# Editing a minibinder against Phytophthora CCDC43

The target is coiled-coil domain-containing protein 43 from Phytophthora, possibly just one domain of it. The site lies toward the C-terminal end of the sequence, on helices and loops that mix charged and hydrophobic side chains.

Target sequence: MEAWVTDKVSALGLDASVYVDYALGLLQDEDMDVSERVESVIAVFSGAADGLVAQEILDKTLDIAKMTKDVENLLQSEQQQSQQEEELKLAEKKMKDMHLREKQRQEAEEAAEREKEKAANRLKNMTRDLRLKLCDFFLTLQSNAWLISINQSS

Starting binder: MKELIRLLKRVFGLSDEQVDAALDVAEVIVNEGVEQYLKEHPDYDREVVYRIKRKNFYKAMIEEAKKRLN

Backbone model:
């Protein structure tokens, strides 16, 4: 951008050290839309360009408008990339959270199965008569397929 | 809890270790009931459901043990 502006300022016979910085400041002003930026740049050059043909002024204005639009498109592209990166980070966090929850659920299931096996083994370490009496006691209170299975495996 | 332990010892002649084993079995039954209930009511708080079902099951155990003494 700066090199292009320098070339155009120099082609008009203007002092590049003064007009380049001023034009760039106007073209990069985010508080103004493209039309306002172009009009401001024209206003800056109008006094210095009084001896220029109308076609040269028009061509310069169109070149400045295109350069301003190219800068805006670049900024929008960077913003879209930043949004895409943020979306990817959120998706990755969701995947990690889902894997963590699945691991915790699997660990809870394994823990429940260990407690079931522990309780079954403790019943099997009792005498057969006592095991049958306790299984009958619990089955009287609530039907339970796990207890029925233990009772039948003796 | 002390009443349940005393009743189990009287009804079945359990050692302290055997009472703990019986309570382990009760815990398995309570937890399976909690899981079944939460399948039908997934919006309920697990801890609340567990406390209610445990309390009711222990109360039922006490009543059944009393029946078997008489």
């Amino acid at each position: 951008m700066e090199a292009w502006v320098t070339d155009k300022v120099s082609a008009l016979g203007l002092d590049a050290s003064v007009y380049v910085d001023y034009a760039l400041g106007l073209l990069q002003d985010e508080d103004m839309d493209v039309s306002e930026r172009v009009e401001s740049v024209i206003a800056v050059f109008s006094g210095a360009a009084d001896g220029l043909v109308a076609q040269e002024i028009l061509d310069k204005t169109l070149d400045i408008a295109k350069m301003t639009k190219d800068v805006e498109n670049l900024l929008q592209s960077e913003q879209q990339q930043s949004q895409q990166e943020e979306e990817l980070k959120l998706a990755e966090k969701k995947m990690k959270d889902m894997h963590l929850r699945e691991k915790q659920r699997q660990e809870a299931e394994e823990a429940a199965e260990r407690e079931k096996e522990k309780a079954a083994n403790r019943l099997k370490n009792m005498t057969r008569d006592l095991r049958l009496k306790l299984c009958d006691f619990f089955l009287t209170l609530q039907s339970n397929a796990w207890l029925i299975s233990i009772n039948q495996s003796s | 809890m002390k009443e349940l332990i005393r009743l189990l010892k009287r009804v079945f002649g359990l050692s302290d270790e055997q009472v703990d084993a019986a309570l382990d079995v009760a815990e398995v039954i309570v937890n399976e009931g909690v899981e079944q209930y939460l399948k039908e009511h997934p919006d309920y708080d697990r801890e609340v459901v567990y406390r209610i079902k445990r309390k009711n099951f222990y109360k039922a155990m006490i009543e059944e043990a009393k029946k078997r003494l008489n």

The binder has three helices and 70 residues, so every residue numbered above 100 here belongs to the target. All structures and outcomes come from a prediction model, and real binding may differ. Each step edits the parent sequence, the best design so far, which stays in place unless a variant outperforms it.

## 1. What do Glu32Ser and Met61Val do together?

Glu32, on the binder's second helix, forms a salt bridge with Lys116 and a hydrogen bond with Asn144. Met61, on the third, rests against Phe137, Phe138 and Leu141. With both shortened, predicted affinity falls sharply, and the model cannot place the binder reliably. Lost polar bonds, lost hydrophobic contact or both could be responsible.

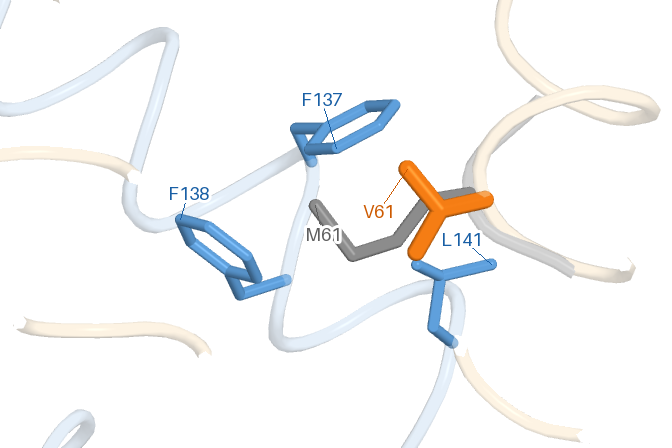
Met61Val, laid onto the parent's pose near Phe137, Phe138 and Leu141, with the old side chain gray, the new one orange and target residues blue. Throughout, dashed lines are the polar contacts of just the one model drawn; the text follows the consensus of the predictions, so the two can differ.

## 2. How does Glu32Arg fare?

This edit reverses the charge facing Lys116 and Asn144. The variant badly underperforms in silico, with no dependable binding arrangement. The likely cause is the loss of glutamate's carboxylate, which suits both partners, perhaps compounded by repulsion from Lys116.

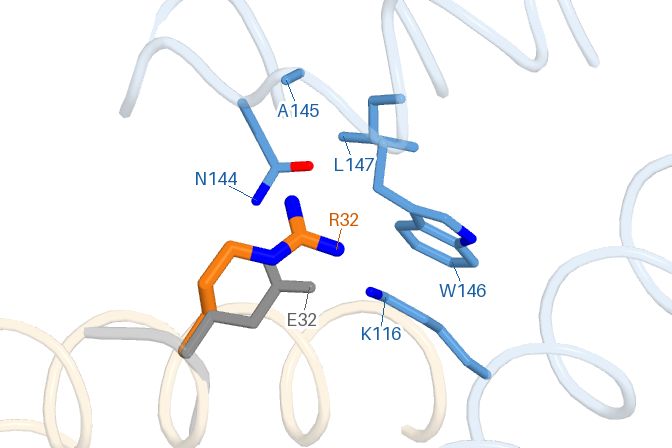
Glu32Arg, overlaid on the parent's pose beside Lys116, Asn144 and Trp146.

## 3. What about Ala22Leu with Glu32Lys?

Ala22, on the second helix, only grazes Phe138, while Glu32 has its bonds to Lys116 and Asn144. Predicted affinity falls steeply, and the binder's position is again uncertain. Given step 2, the charge reversal could be explanation enough, so we learn little about leucine.

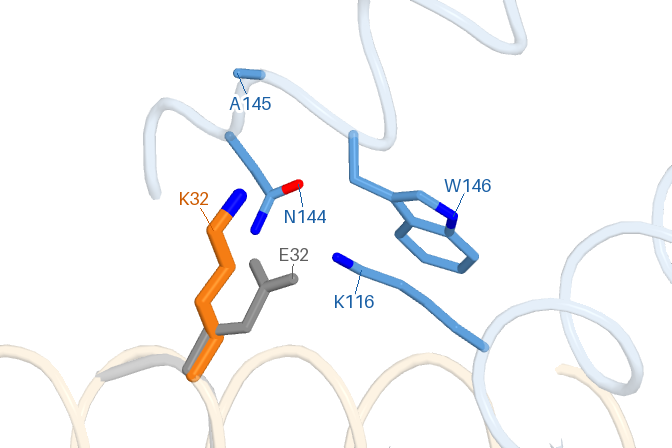
Glu32Lys, overlaid on the parent's pose near Lys116, Asn144 and Trp146.

## 4. What does Ile29Thr change?

Ile29, on the second helix, nestles against Phe138 and Leu147. Threonine there underperforms by a wide margin in silico and yields no trustworthy complex. It keeps the branched shape but is smaller and carries a hydroxyl, probably a poor match for these greasy neighbors.

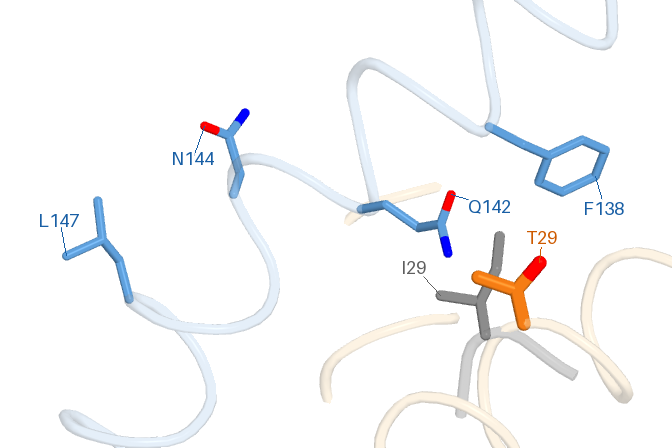
Ile29Thr among Phe138, Gln142, Asn144 and Leu147.

## 5. What effect does Glu35Tyr have?

Glu35 sits farther along the second helix and makes no consistent contact with the target. Predicted affinity rises, and this variant becomes the parent sequence. The tyrosine finds no stable partner either. Elsewhere, the binder's Leu14 gains contact with Leu134 while Ile29 loses Leu147, but these shifts do not clearly explain the gain.

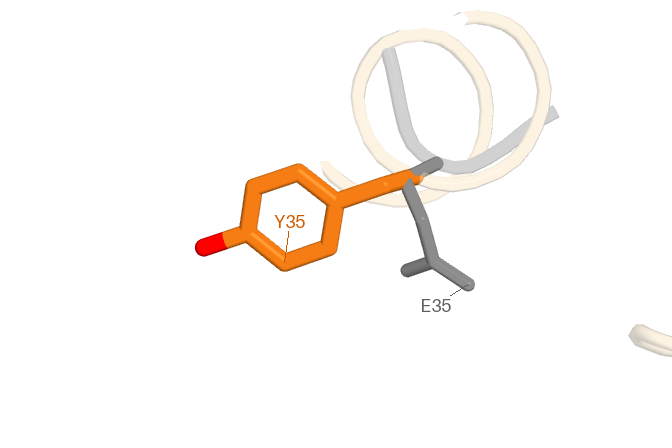
Glu35Tyr, with no target residue near enough to draw.

## 6. How does the design respond to Ala21Val?

Ala21, early in the second helix, touches Arg122. With valine, predicted affinity holds about level. The larger side chain also reaches Leu123 and Met126, but the binder's Glu17 loses a backbone hydrogen bond to Arg122. The gain and loss may offset each other here.

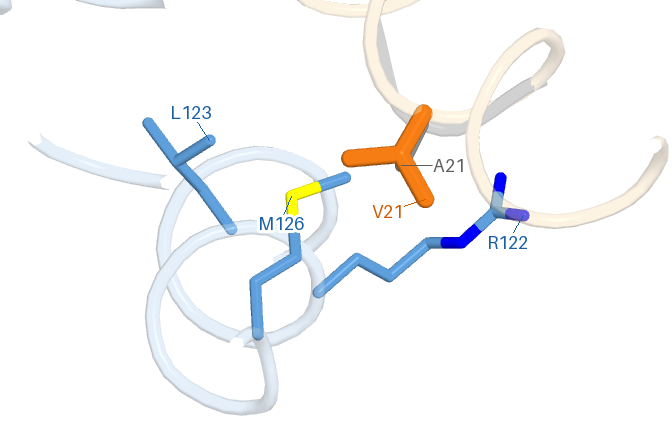
Ala21Val beside Arg122, Leu123 and Met126.

## 7. What happens with Ala21Pro?

The same alanine against Arg122 now becomes proline, and the variant underperforms in silico. Proline touches Arg122 and Met126, Glu17 again loses its hydrogen bond, and the binder's Asp24 comes close to the like-charged Glu115. Proline lacks the amide hydrogen that helices rely on, so backbone strain may be what separates it from valine.

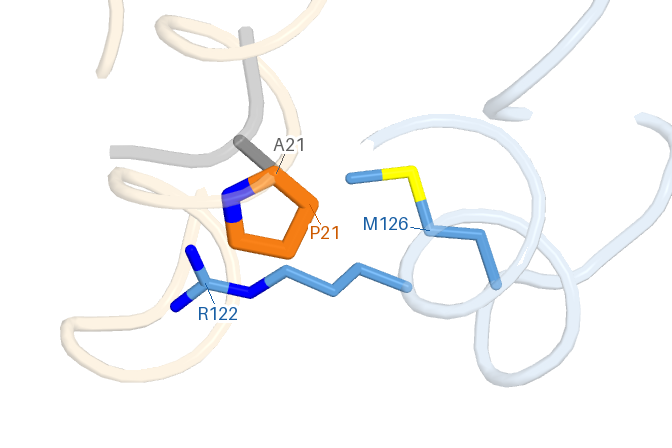
Ala21Pro next to Arg122 and Met126.

## 8. How do Phe12Met and Ala21Val combine?

Phe12, on the first helix, lies against Lys133, Leu134 and Phe137, and Ala21 meets Arg122. The pair leaves predicted affinity essentially unchanged. Methionine keeps the same partners, and valine again adds Leu123 and Met126. A flexible hydrophobic chain appears able to stand in for the ring at position 12.

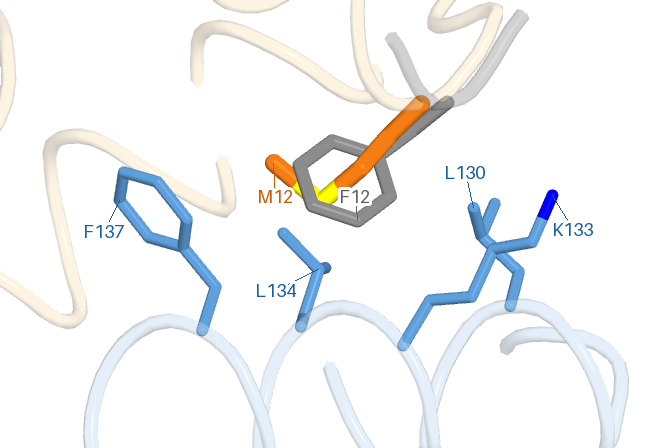
Phe12Met with Leu130, Lys133, Leu134 and Phe137.

## 9. What follows from Glu64Arg and Arg68Lys?

Both sit on the third helix. Glu64 leans on Phe137 and Leu141, while Arg68 touches Phe137, forms a salt bridge with Asp136 and hydrogen-bonds to Thr140. Predicted affinity falls a long way. Arg64 keeps the old contacts and adds Thr140, but Lys68 retains only Phe137. Lysine may lack the reach and branched head needed for those polar bonds, though the charge reversal at position 64 could also be to blame.

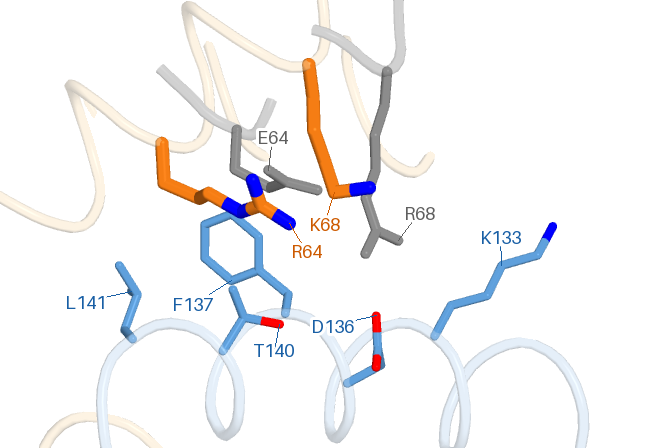
Glu64Arg and Arg68Lys facing Asp136, Phe137, Thr140 and Leu141.

## 10. What does Phe12Met do alongside Val28Ala?

Phe12 contacts Lys133, Leu134 and Phe137, and Val28, on the second helix, contacts Lys116 and Trp146. This variant outperforms the parent sequence in silico, so both edits carry forward. Met12 keeps the same neighbors, and Ala28 adds Glu115 to its own. Along the second helix, Gln18 gains Leu130, Ala22 gains Phe138 and Asp24 settles against Lys118, although Leu14 and Glu17 lose contacts. The smaller residue at 28 may let the helix sit closer, but it is never tested alone.

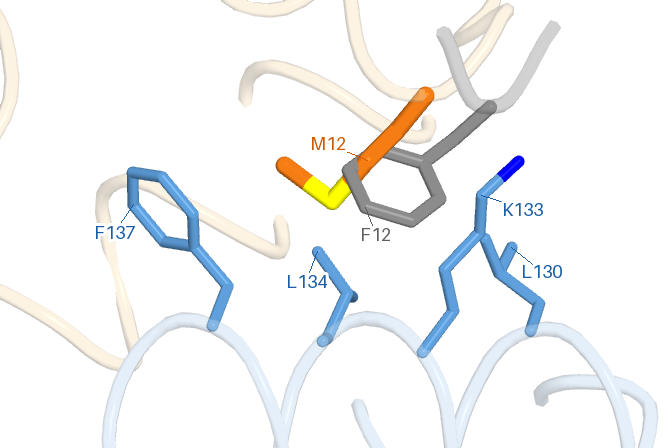
Phe12Met near Leu130, Lys133, Leu134 and Phe137.

## 11. How does Ala60Lys compare?

Ala60, on the third helix, just brushes Leu141. Lysine performs about the same in silico and makes equally little contact. The position probably points mostly into solvent, where a long charged chain is easily accommodated.

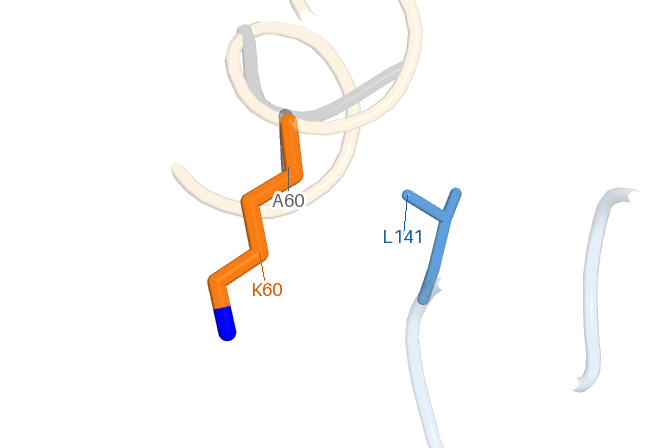
Ala60Lys near Leu141.

## 12. What does Ala21Val do in the current parent sequence?

Ala21 still touches Arg122, but the binder now carries Met12 and Ala28. Predicted affinity rises, and valine joins the parent sequence. It contacts Arg122 and Met126, while Gln18 gains Met126 and Val25 gains Leu147. Glu32 trades its Lys116 salt bridge for a hydrogen bond to Asn144, so that bridge appears dispensable in this design.

Why the difference from steps 6 and 8? Possibly because this parent has already lost Glu17's hydrogen bond, so valine's extra contact no longer comes at that price.

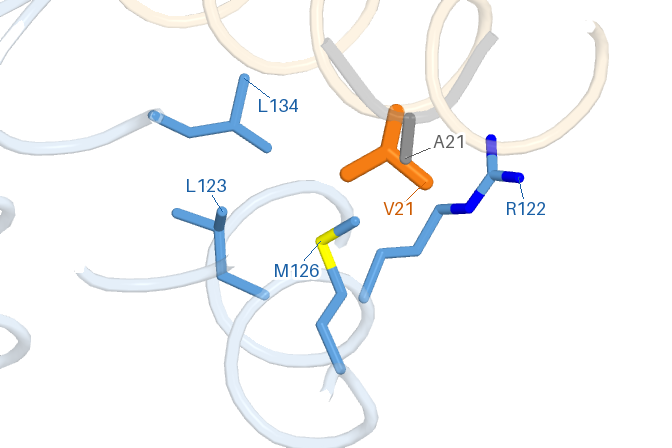
Ala21Val with Arg122, Leu123, Met126 and Leu134.

## 13. What comes of Met12His with Arg68Leu?

Met12 lies against Lys133, Leu134 and Phe137, and Arg68 engages Asp136, Phe137 and Thr140. The variant underperforms in silico. Histidine keeps methionine's contacts, but leucine touches only Phe137, and Glu32 loses its hydrogen bonds to Asn144 and Trp146. As in step 9, losing Arg68's polar bonds is a plausible cause, though the more polar histidine may contribute.

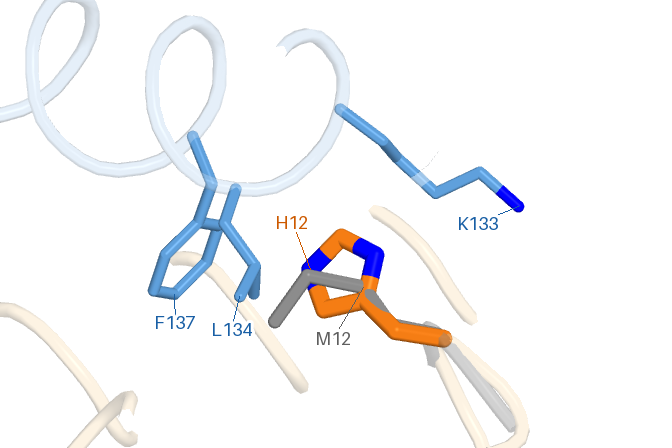
Met12His beside Lys133, Leu134 and Phe137.

## 14. How do Asn31Lys and Ala60Lys fare together?

Asn31, on the second helix, rests on Ala111 and Ala112, and Ala60 skims Leu141. Predicted affinity barely moves. Lys31 keeps both alanines and adds a salt bridge to Glu115, while Lys60 stays on the fringe. An exposed salt bridge often gains little, because water already satisfies both charges, and that may be the case here.

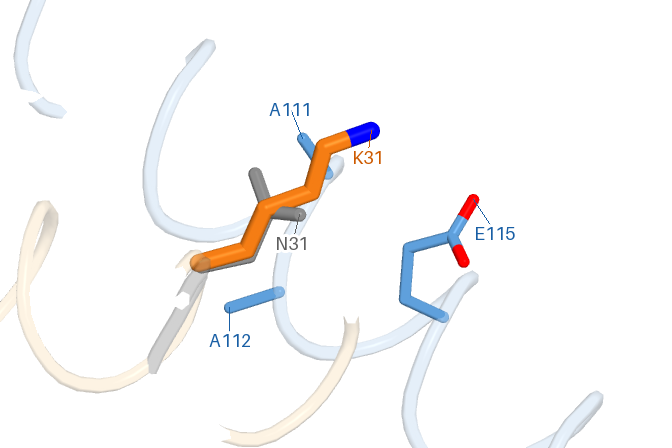
Asn31Lys facing Ala111, Ala112 and Glu115.

## 15. What is the effect of Gly33Gln?

Gly33, on the second helix, has no lasting contact with the target. The variant is roughly level with the parent sequence in silico. Glutamine touches Gln142 and hydrogen-bonds to it, but fixing a flexible side chain against a target loop may cost about as much as the bond returns.

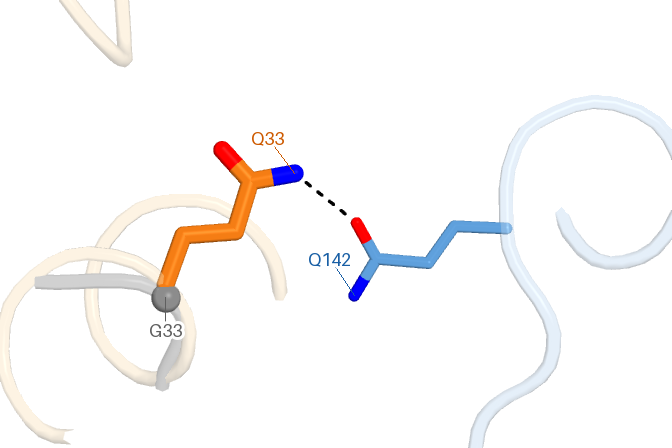
Gly33Gln next to Gln142.

## 16. What happens with Leu38Gln and Lys39Trp?

Late in the second helix, Leu38 lightly touches Gln104, Arg105 and Ala108, and Lys39 grazes Arg105. Predicted affinity falls. Trp39 lies against Arg105 and Gln38 remains marginal, while the binder's Arg46 loses its backbone hydrogen bond to Gln104. The bulky ring might displace this end of the binder, or the leucine might have supported its fold. The paired edits leave the cause open.

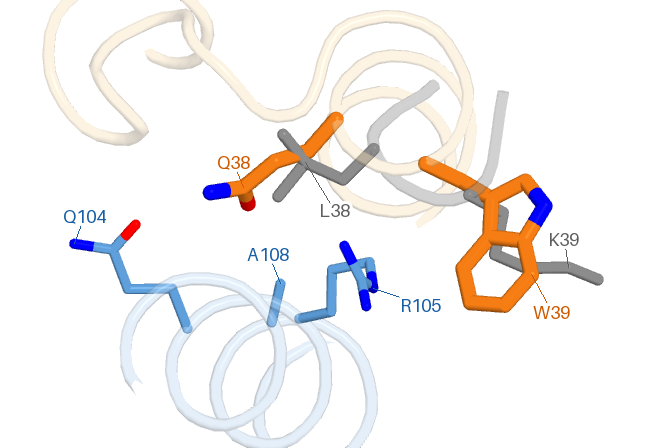
Leu38Gln and Lys39Trp near Gln104, Arg105 and Ala108.

## 17. What does Glu32Tyr change?

In the current parent sequence, Glu32 hydrogen-bonds to Asn144 and Trp146. Tyrosine underperforms in silico, making only glancing contact with Ala112 and Asn144. Every variant that replaces Glu32 loses ground, which suggests that the carboxylate's ability to accept hydrogen bonds matters, beyond simply avoiding a positive charge.

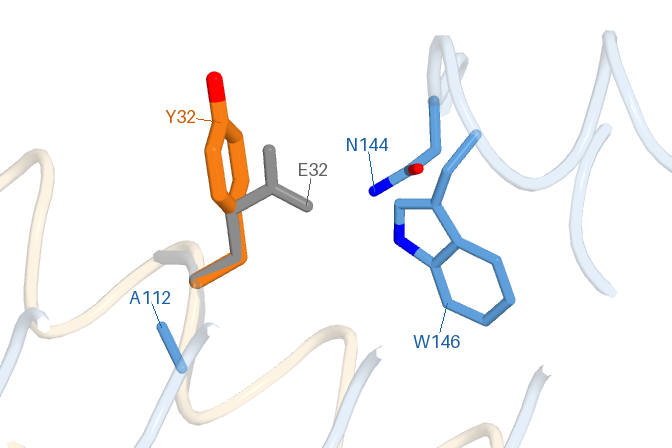
Glu32Tyr among Ala112, Asn144 and Trp146.

## 18. How do Glu17Asp and Arg46Met compare?

Glu17, on the second helix, now only brushes Arg122. Arg46, on the third, lies along Gln104, Glu107 and Ala108, with a backbone hydrogen bond to Gln104 and a salt bridge to Glu107. Predicted affinity stays about where it is. Asp17 remains peripheral, Met46 keeps everything except the salt bridge, and the binder's Tyr44 adds a backbone hydrogen bond to Gln104. Position 46 seems to depend more on its backbone and long chain than on charge.

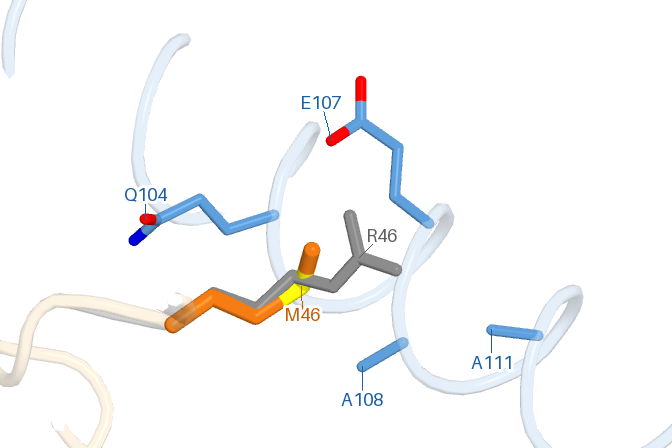
Arg46Met along Gln104, Glu107, Ala108 and Ala111.

## What does this target want from a binder?

The best design comes from step 12 and carries Phe12Met, Ala21Val, Val28Ala and Glu35Tyr. It far outperforms the starting binder in silico, and the model is confident about its interface.

Final binder: MKELIRLLKRVMGLSDEQVDVALDVAEAIVNEGVYQYLKEHPDYDREVVYRIKRKNFYKAMIEEAKKRLN

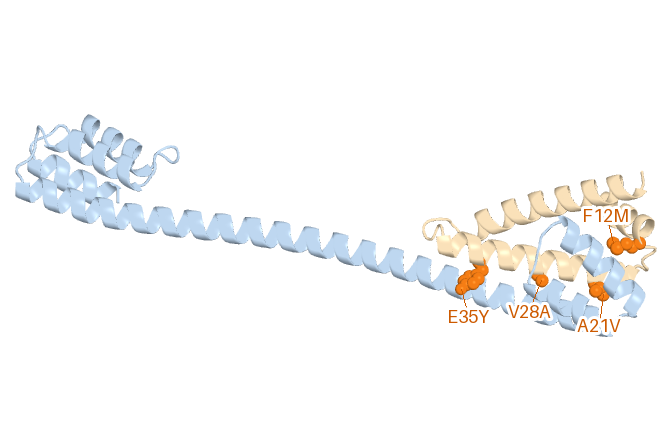
The final complex, with the target pale blue, the binder pale orange and the side chains that differ from the start as orange spheres.

The predictions favor hydrophobic cover over the target's Phe137, Phe138, Leu141 and Leu147, supplied by the binder's Leu8, Met12, Val25, Ile29, Phe57 and Met61. Position 12 accepts phenylalanine or methionine, whereas a smaller, polar residue at 29 is very costly. Along the second helix, the favored combination is valine at 21, against Arg122 and Met126, with alanine at 28, beside Glu115 and Trp146. Tyrosine is preferred to glutamate at 35 and reaches Ala108 and Glu109 in the final model, though its original benefit is unexplained.

Around that core, the predictions favor glutamate at 32 for Asn144 and Trp146, and arginine at 68 for Asp136 and Thr140, although Arg68 is only ever changed in paired edits. Asp24 pairs with Lys118 and Arg122 in both the starting and final models, but goes untested.

The edits to avoid are replacements of Glu32, especially positive ones, threonine at 29, proline at 21, and the pairs tried at 64 and 68 and at 38 and 39. New polar side chains at positions 31, 33 and 60 are tolerated but bring no clear gain in predicted affinity.